# Shaping a minibinder against thermonuclease

The binder covers a surface of thermonuclease made mostly of loops, with a strand and some helical residues alongside. Acidic and basic side chains mingle there with tyrosine rings.

The target sequence is: MKYVGPSYKPNNQPFCIDDLPMGGFVKVTFLKIVDGDTAHFLLDGKDVTVRFLVINTPEIHPVVKPYANEAKNYTNQVLSKAKTIYLQSDKNDSLYDDTQSHRLLAWIWADYKLLNYQLVEKGYASVRYVNSEKLSYLDDLYKAQDIAIAKKRGIHNKKDDGKEAA

The starting design, a helical minibinder of 87 residues, is: GLNVRDFIDGPDPDNPELIKLYKKYQKVAKKTAKKLSKETKKKLLRMPKKKFIKFAKSLGLDKKGVDLNQLFYVMQDVVFYDPEIQQ

Here is the predicted structure of the unmutated complex.
Amino acid sequence: MKYVGPSYKPNNQPFCIDDLPMGGFVKVTFLKIVDGDTAHFLLDGKDVTVRFLVINTPEIHPVVKPYANEAKNYTNQVLSKAKTIYLQSDKNDSLYDDTQSHRLLAWIWADYKLLNYQLVEKGYASVRYVNSEKLSYLDDLYKAQDIAIAKKRGIHNKKDDGKEAA
Amino acid sequence: GLNVRDFIDGPDPDNPELIKLYKKYQKVAKKTAKKLSKETKKKLLRMPKKKFIKFAKSLGLDKKGVDLNQLFYVMQDVVFYDPEIQQ
């Protein structure tokens, strides 16, 4: 399968860099999956919960939505197989989400490929919760979503909606 | 304070206070969506939050006892699952 999304080989930086529009890149270790758009990472010796920027995977709770488990499994496989993982903040969004869980908001780079893009292109996530048009990879995500819609992938395959993963 | 996103997309969707808050916002969002054209609903799915807040104020939604930042999340959820959009 050919990756055609954004590609970048970052150097390790502080997660928040005030002078850069893209924010900082920090190398992390994958700890455990939560769902398709949320995982735990070791960042500077601390377990942090990261919510992936501006994508939404189908919900598992209270009822498992179609493709919820597929999204979770894909994210888990990509992060588990990755030799390097970087989190990238975006200065055009807040550092943390506005929920009680204090989740870090980040772009997820696994082996220099944008996991946010891969999830959307496969139809395992939709682009949602866009706070600013200036987000670094927003145009790439909409391109990925248009591909997924055109090819009726995952959540965009209406013949498969309404079935729970069993 | 409580945030409706914790119900929609967060780690604690079973909280009864979150469910009650979501239902309040959902009522506003569904009533609003019924008045909107299919074309406007499609635009809402890609609308950045700042543009949504401006649009919501033009509809008087800032006077409905809801935080427009939170309404943004609920509106996108309601519109995404709207049968007219899913067709």
């Amino acid at each position: 399968m050919k990756y055609v999304g954004p590609s970048y080989k970052p150097n390790n930086q502080p997660f928040c860099i005030d002078d850069l529009p893209m924010g900082g890149f920090v190398k992390v270790t994958f700890l455990k999956i939560v769902d398709g758009d949320t995982a735990h990472f070791l960042l500077d010796g601390k377990d942090v919960t990261v919510r992936f920027l501006v994508i939404n995977t189908p919900e598992i709770h209270p009822v498992v939505k179609p493709y919820a488990n597929e999204a979770k499994n894909y994210t888990n496989q990509v992060l588990s197989k990755a030799k390097t993982i970087y989190l990238q903040s975006d200065k055009n969004d807040s550092l943390y989400d506005d929920t009680q869980s204090h989740r870090l908001l980040a772009w997820i780079w696994a082996d220099y490929k944008l996991l946010n893009y891969q999830l959307v292109e496969k139809g395992y996530a939709s682009v949602r919760y866009v706070n600013s048009e200036k987000l670094s990879y927003l145009d790439d995500l909409y391109k990925a979503q248009d591909i997924a819609i055109a090819k009726k992938r995952g959540i965009h395959n209406k013949k498969d909606d309404g079935k729970e993963a069993a | 304070g409580l945030n409706v996103r914790d119900f929609i997309d967060g780690p604690d969707p079973d909280n009864p206070e979150l469910i009650k808050l979501y239902k309040k916002y959902q009522k506003v969002a569904k009533k609003t969506a019924k008045k909107l054209s299919k074309e406007t609903k499609k635009k809402l799915l890609r609308m950045p939050k700042k543009k949504f807040i401006k649009f919501a104020k033009s509809l008087g939604l800032d006077k409905k006892g809801v935080d427009l930042n939170q309404l943004f999340y609920v509106m996108q959820d309601v519109v995404f699952y709207d049968p007219e959009i899913q067709q």

Every structure here, and every gain, loss or tie, is estimated by computer rather than measured. Each trial makes one or two swaps in the best design so far, and they are kept only if the prediction improves. Swapped residues always belong to the binder.

## Trial 1: Arg46→Lys and Tyr81→Met

What do Arg46→Lys in helix 3 and Tyr81→Met in helix 5 do? The design is predicted to bind worse. Lysine still rests against target Tyr142 but loses arginine's backbone hydrogen bond to it and the salt bridge to target Asp146. Position 81 hardly meets the target either way, so the loss at 46 is the likelier cause.

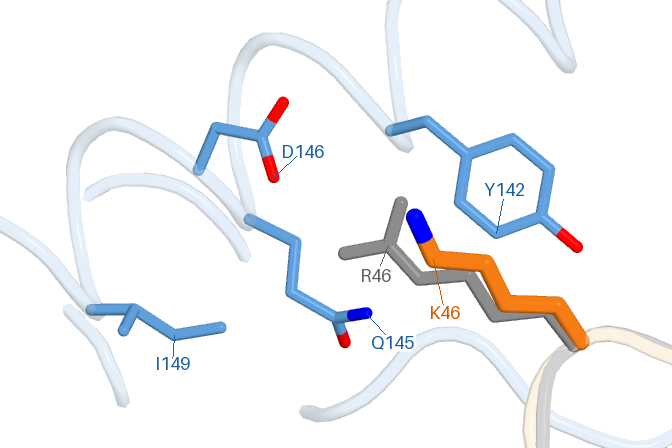
Arg46→Lys near target Tyr142 and Asp146, with the old side chain gray, the new one orange and target residues blue. Only one of the repeated predictions is pictured each time, with dashes for its possible hydrogen bonds; a bond that most other predictions lack is treated as absent in the text.

## Trial 2: Asp9→Arg and Gln87→His

How does a charge reversal in helix 1, Asp9→Arg, fare with Gln87→His at the tail? Predicted binding is about the same, so neither is kept. Salt bridges to target Arg51 and Arg103 give way to neighboring positive charges, while His87 gains hydrogen bonds to target His156 and Lys158. The effects may cancel.

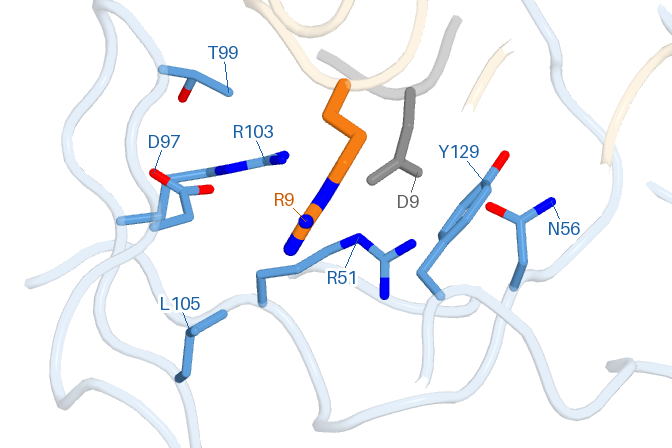
Asp9→Arg beside target Arg51, Arg103 and Tyr129.

## Trial 3: Pro11→Phe and Phe80→Ile

What follows from Pro11→Phe in a loop and Phe80→Ile in helix 5? The calculation disfavors the pair. Phe11 finds new contact with target Thr99 and Arg103, but Ile80 loses target Ser126 and touches only Arg128. Removing the broad ring at 80 may cost more than the loop gains, though neither swap is tested alone.

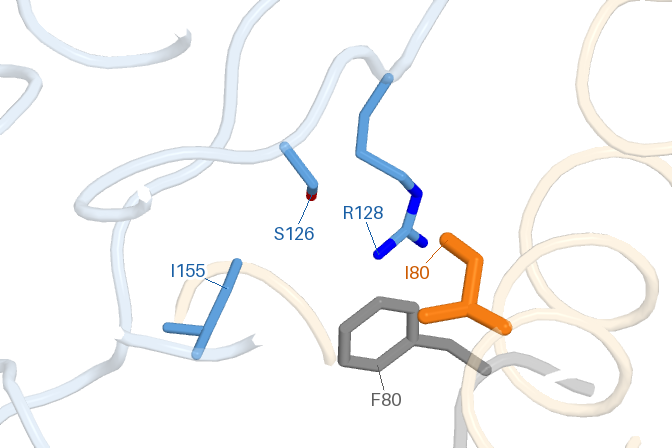
Phe80→Ile beside target Ser126, Arg128 and Ile155.

## Trial 4: Asn3→Ser and Pro11→Leu

How do two loop swaps, Asn3→Ser and Pro11→Leu, compare with the start? The design is predicted to bind better, and both carry forward. Ser3 gives up a hydrogen bond to the backbone of target Asp98. Leu11 settles against target Thr99 and Arg103, where proline has no lasting contact, and this nonpolar packing plausibly explains the gain.

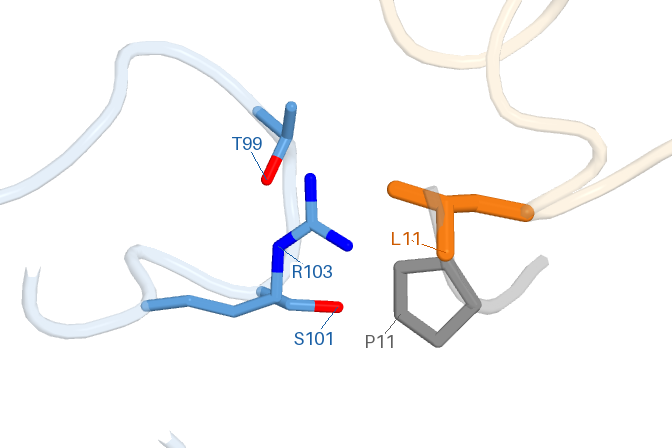
Pro11→Leu beside target Thr99, Ser101 and Arg103.

## Trial 5: Asp77→His

What does Asp77→His do in helix 5? By the model, binding becomes far less likely. Aspartate forms a salt bridge with target Arg128, which a bulkier, mostly neutral histidine would struggle to replace. That remains an inference, because the altered binder cannot be placed reliably on the target.

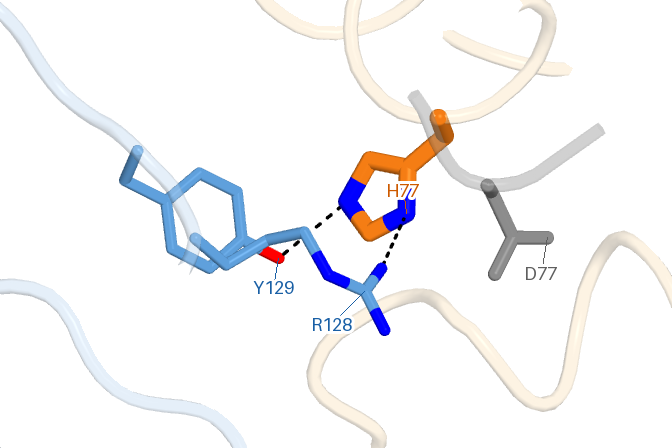
Asp77→His beside target Arg128 and Tyr129.

## Trial 6: Arg5→Gln and Asp12→Glu

What happens with Arg5→Gln in helix 1 and Asp12→Glu in the following loop? Predicted binding is worse. Glutamine removes a positive charge near target Arg51 and Arg103 and stays against Thr99, but loses contact with target Tyr129. Either acid at 12 only grazes target Gln100, which points toward position 5.

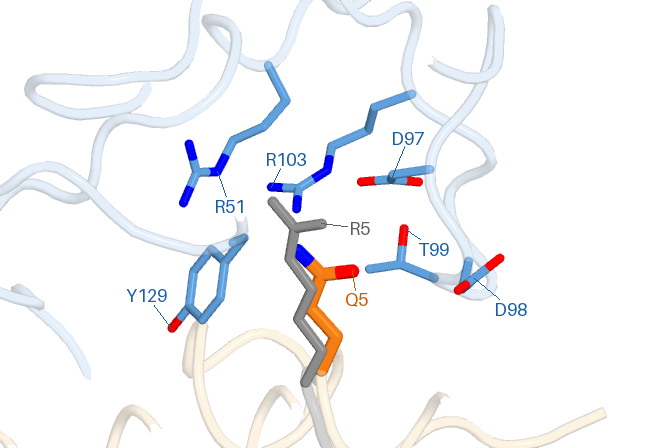
Arg5→Gln among target Arg51, Thr99, Arg103 and Tyr129.

## Trial 7: Arg46→Asn

How does Arg46→Asn fare alone? It is strongly disfavored by the calculation. Asparagine keeps the contacts with target Tyr142 and adds a hydrogen bond to target Gln145, but the salt bridge to Asp146 disappears. Lysine loses that bridge too, suggesting that arginine's long reach and forked, charged tip suit this spot.

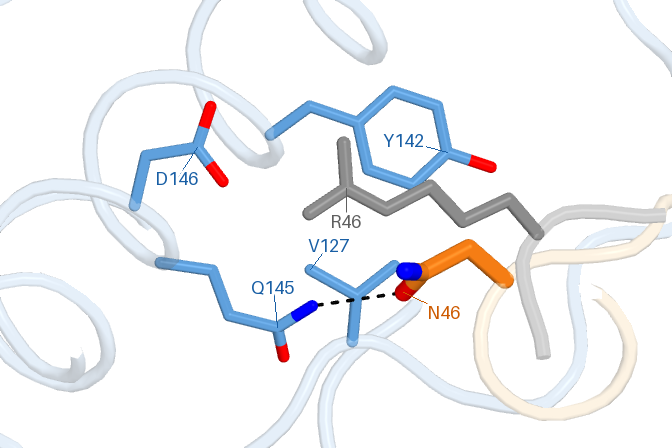
Arg46→Asn beside target Tyr142, Gln145 and Asp146.

## Trial 8: Arg5→Val

What about a short, branched side chain, with Arg5→Val? The design is less likely to bind, by the model. Like glutamine, valine holds on to target Thr99 and loses Tyr129. This single swap suggests that arginine's contacts are worth more than any repulsion from the target's nearby arginines.

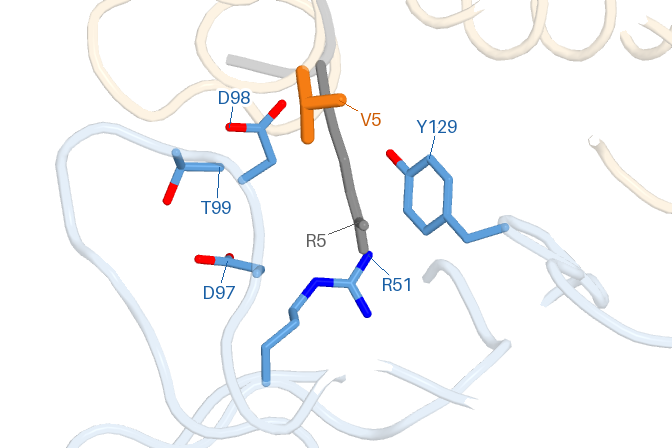
Arg5→Val beside target Asp98, Thr99 and Tyr129.

## Trial 9: Gln86→Asn

Does shortening a tail side chain with Gln86→Asn matter? Predicted binding is essentially unchanged, and the swap is dropped. A backbone hydrogen bond to target Lys158 fades to a glancing touch, so that bond appears to contribute little.

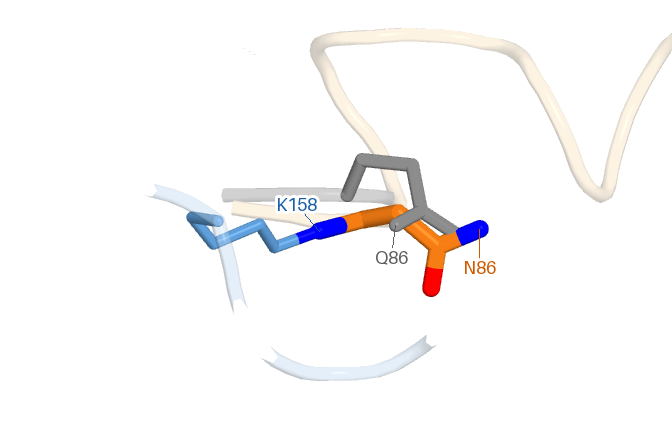
Gln86→Asn beside target Lys158.

## Trial 10: Ser3→Asn and Gln86→Val

What comes of pairing Ser3→Asn with Gln86→Val? The calculation favors the pair, making this the best design so far. The restored asparagine hydrogen-bonds to both the backbone and side chain of target Asp98, which serine scarcely reaches. Val86 loses the bond to target Lys158 and makes no stable contact. Asn3 offers the clearer explanation, but valine may also contribute.

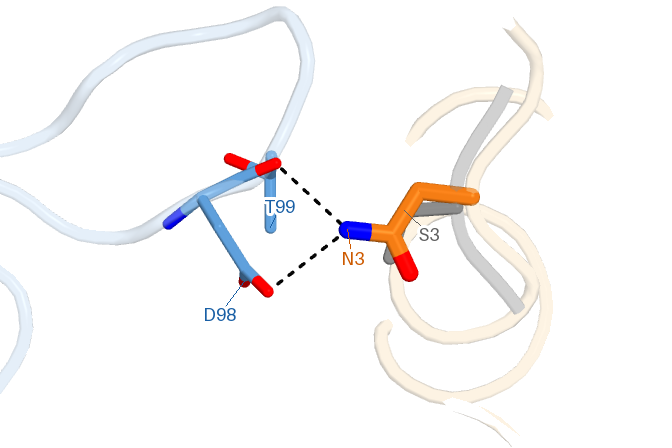
Ser3→Asn beside target Asp98 and Thr99.

## Trial 11: Leu11→Phe and Lys49→Ile

How does the design respond to Leu11→Phe with Lys49→Ile in helix 4? It is predicted to bind far worse. The ring lies against target Gln100 and Ser101 instead of Thr99 and Arg103. Ile49 retains lysine's backbone bond to target Val130 and its contact with Asn131. Elsewhere, hydrogen bonds to target Tyr129 and Asp98 vanish. A poorer fit at 11 is plausible, although the lost charge at 49 could matter.

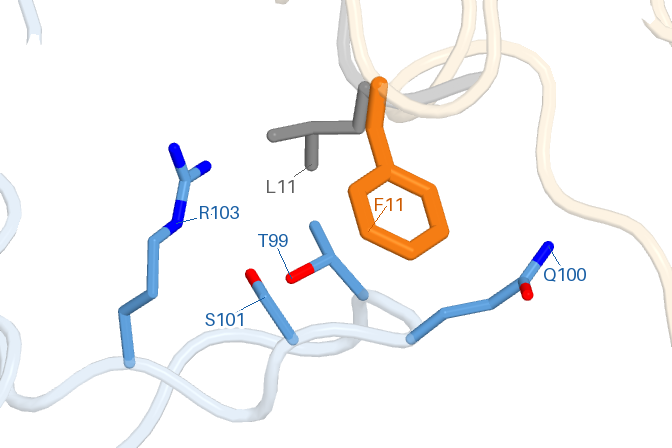
Leu11→Phe beside target Thr99, Gln100, Ser101 and Arg103.

## Trial 12: Asp9→Gln and Lys49→Tyr

What if Asp9→Gln and Lys49→Tyr each remove a charge? The model rates binding as less likely. Gln9 trades salt bridges with target Arg51 and Arg103, plus a bond to Tyr129, for a hydrogen bond to Arg103. Tyr49 keeps the backbone bond to target Val130 but leaves Asn131. Either swap could be responsible.

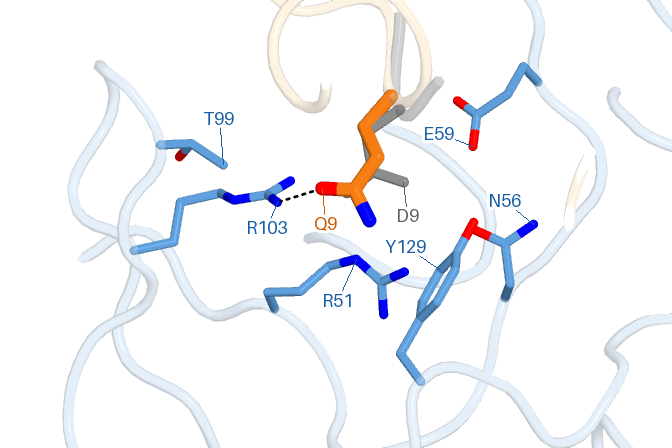
Asp9→Gln beside target Arg51, Arg103 and Tyr129.

## Trial 13: Gln76→Asn

What is the effect of Gln76→Asn in helix 5? The calculation disfavors it. The shorter amide touches target Tyr129 but no longer hydrogen-bonds to its backbone. Binder Arg5 and Asp9 also lose contacts with that tyrosine, so the swap may unsettle the surrounding cluster.

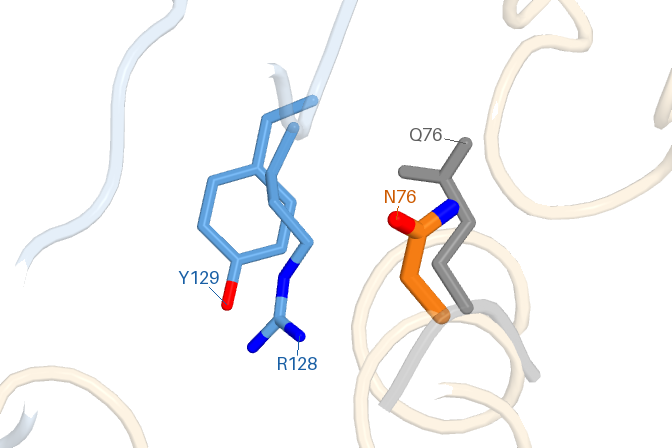
Gln76→Asn beside target Arg128 and Tyr129.

## Trial 14: Asp9→Asn and Arg46→Gln

How do the neutral amides of Asp9→Asn and Arg46→Gln perform? Predicted binding is far worse. The original residues form salt bridges with target Arg51, Arg103 and Asp146, which amides cannot do. This is a likely cause, but the model yields no trustworthy arrangement in which to inspect new contacts.

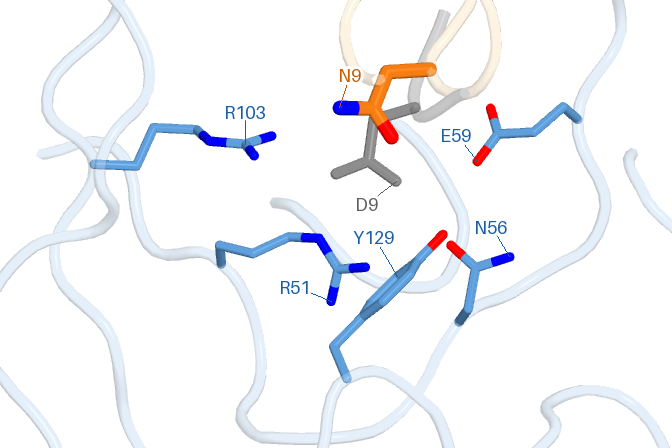
Asp9→Asn beside target Arg51, Glu59 and Arg103.

## Trial 15: Asp9→Glu

What does a longer acid, Asp9→Glu, do? The design is more likely to bind, by the model, and the swap is kept. Glutamate preserves the salt bridges to target Arg51 and Arg103 and lies against Tyr129 instead of hydrogen-bonding to it. Its extra reach may improve the fit. The contacts do not fully explain the gain, since it also nears target Asp37 and Glu59, and binder Gln76 loses its bond to target Tyr129.

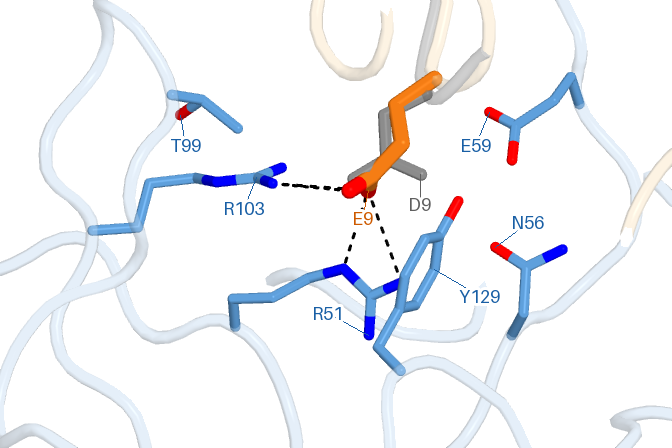
Asp9→Glu among target Arg51, Glu59, Arg103 and Tyr129.

## Trial 16: Asn3→Ser and Arg5→Leu

Where do Asn3→Ser and Arg5→Leu lead? The pair is heavily disfavored by the calculation. In the best design so far, Asn3 hydrogen-bonds to target Asp98 and Arg5 now forms a salt bridge with it. The swaps remove these links. Leucine still touches target Thr99 and Tyr129, so packing alone seems insufficient.

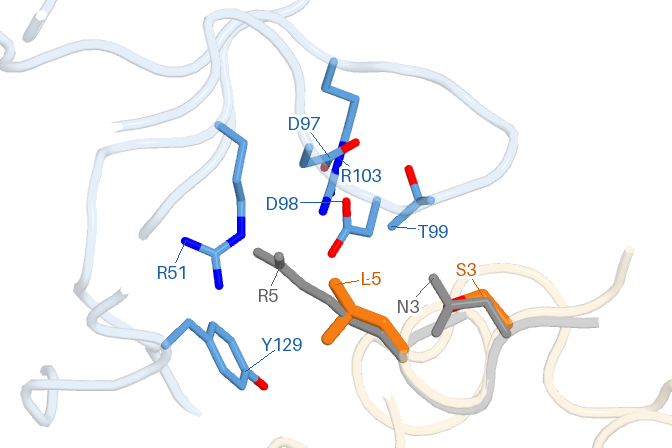
Arg5→Leu and Asn3→Ser near target Asp98, Thr99 and Tyr129.

## Trial 17: Arg5→Lys and Leu11→Asn

What results from Arg5→Lys with Leu11→Asn? The design is predicted to bind much worse. Lysine keeps the charge and the contact with target Thr99 and Tyr129, but not the bridge to Asp98. Polar Asn11 gives up leucine's snug contact with target Thr99 and Arg103. Both losses may count.

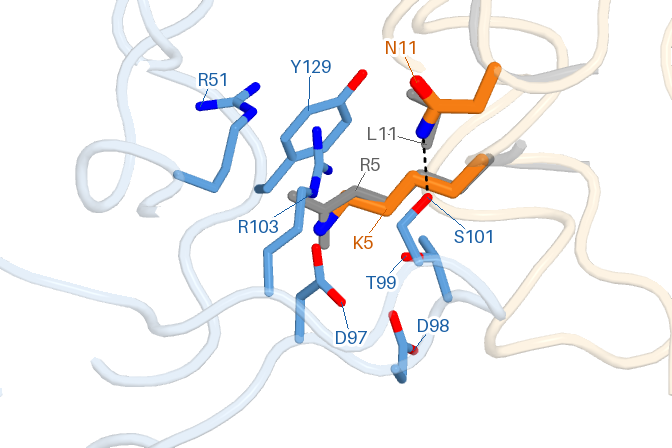
Arg5→Lys and Leu11→Asn near target Asp98, Thr99, Arg103 and Tyr129.

## The resulting design

The best design overall comes from trial 15. It carries Asp9→Glu, Pro11→Leu and Gln86→Val, with Asn3 restored, and is predicted to bind far better than the start, through a confidently modelled interface.

Its sequence is: GLNVRDFIEGLDPDNPELIKLYKKYQKVAKKTAKKLSKETKKKLLRMPKKKFIKFAKSLGLDKKGVDLNQLFYVMQDVVFYDPEIVQ

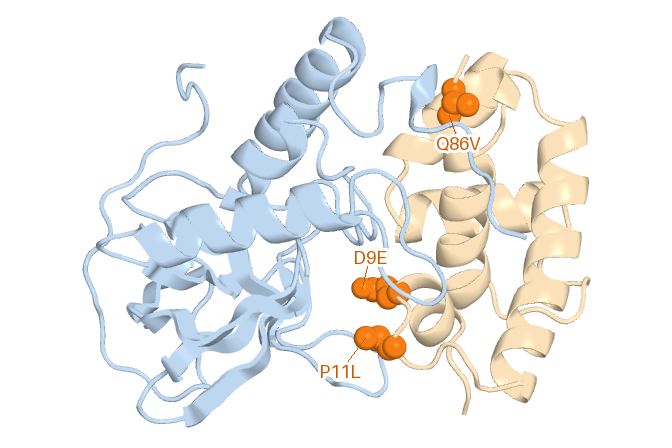
The whole complex, with the target pale blue, the binder pale orange and side chains that differ from the start as orange spheres.

## What thermonuclease wants from a binder

The predictions favor charged side chains that reach their partners: binder Arg46 to target Asp146, binder Asp77 to target Arg128, and binder Arg5 to target Asp98 and the Tyr129 ring. At binder position 9, facing target Arg51 and Arg103, they prefer glutamate to aspartate, although the tie in trial 2 leaves open whether an acid is essential.

Around these, they favor glutamine over asparagine at binder position 76, beside target Tyr129. Paired swaps also support binder Asn3 for hydrogen bonds to target Asp98, binder Leu11 for packing against target Thr99 and Arg103, and binder Phe80 against target Ser126. Binder Phe72 and Tyr73 touch target Tyr129 as well but are untested, while the tail's bond from position 86 looks dispensable.

The calculations argue against replacing the arginines at 5 and 46, removing the acid at 77 or shortening residue 76, and more tentatively against a large ring or a small polar group at 11. Even lysine misses the modelled salt bridges of those arginines, so reach and shape appear to matter along with charge.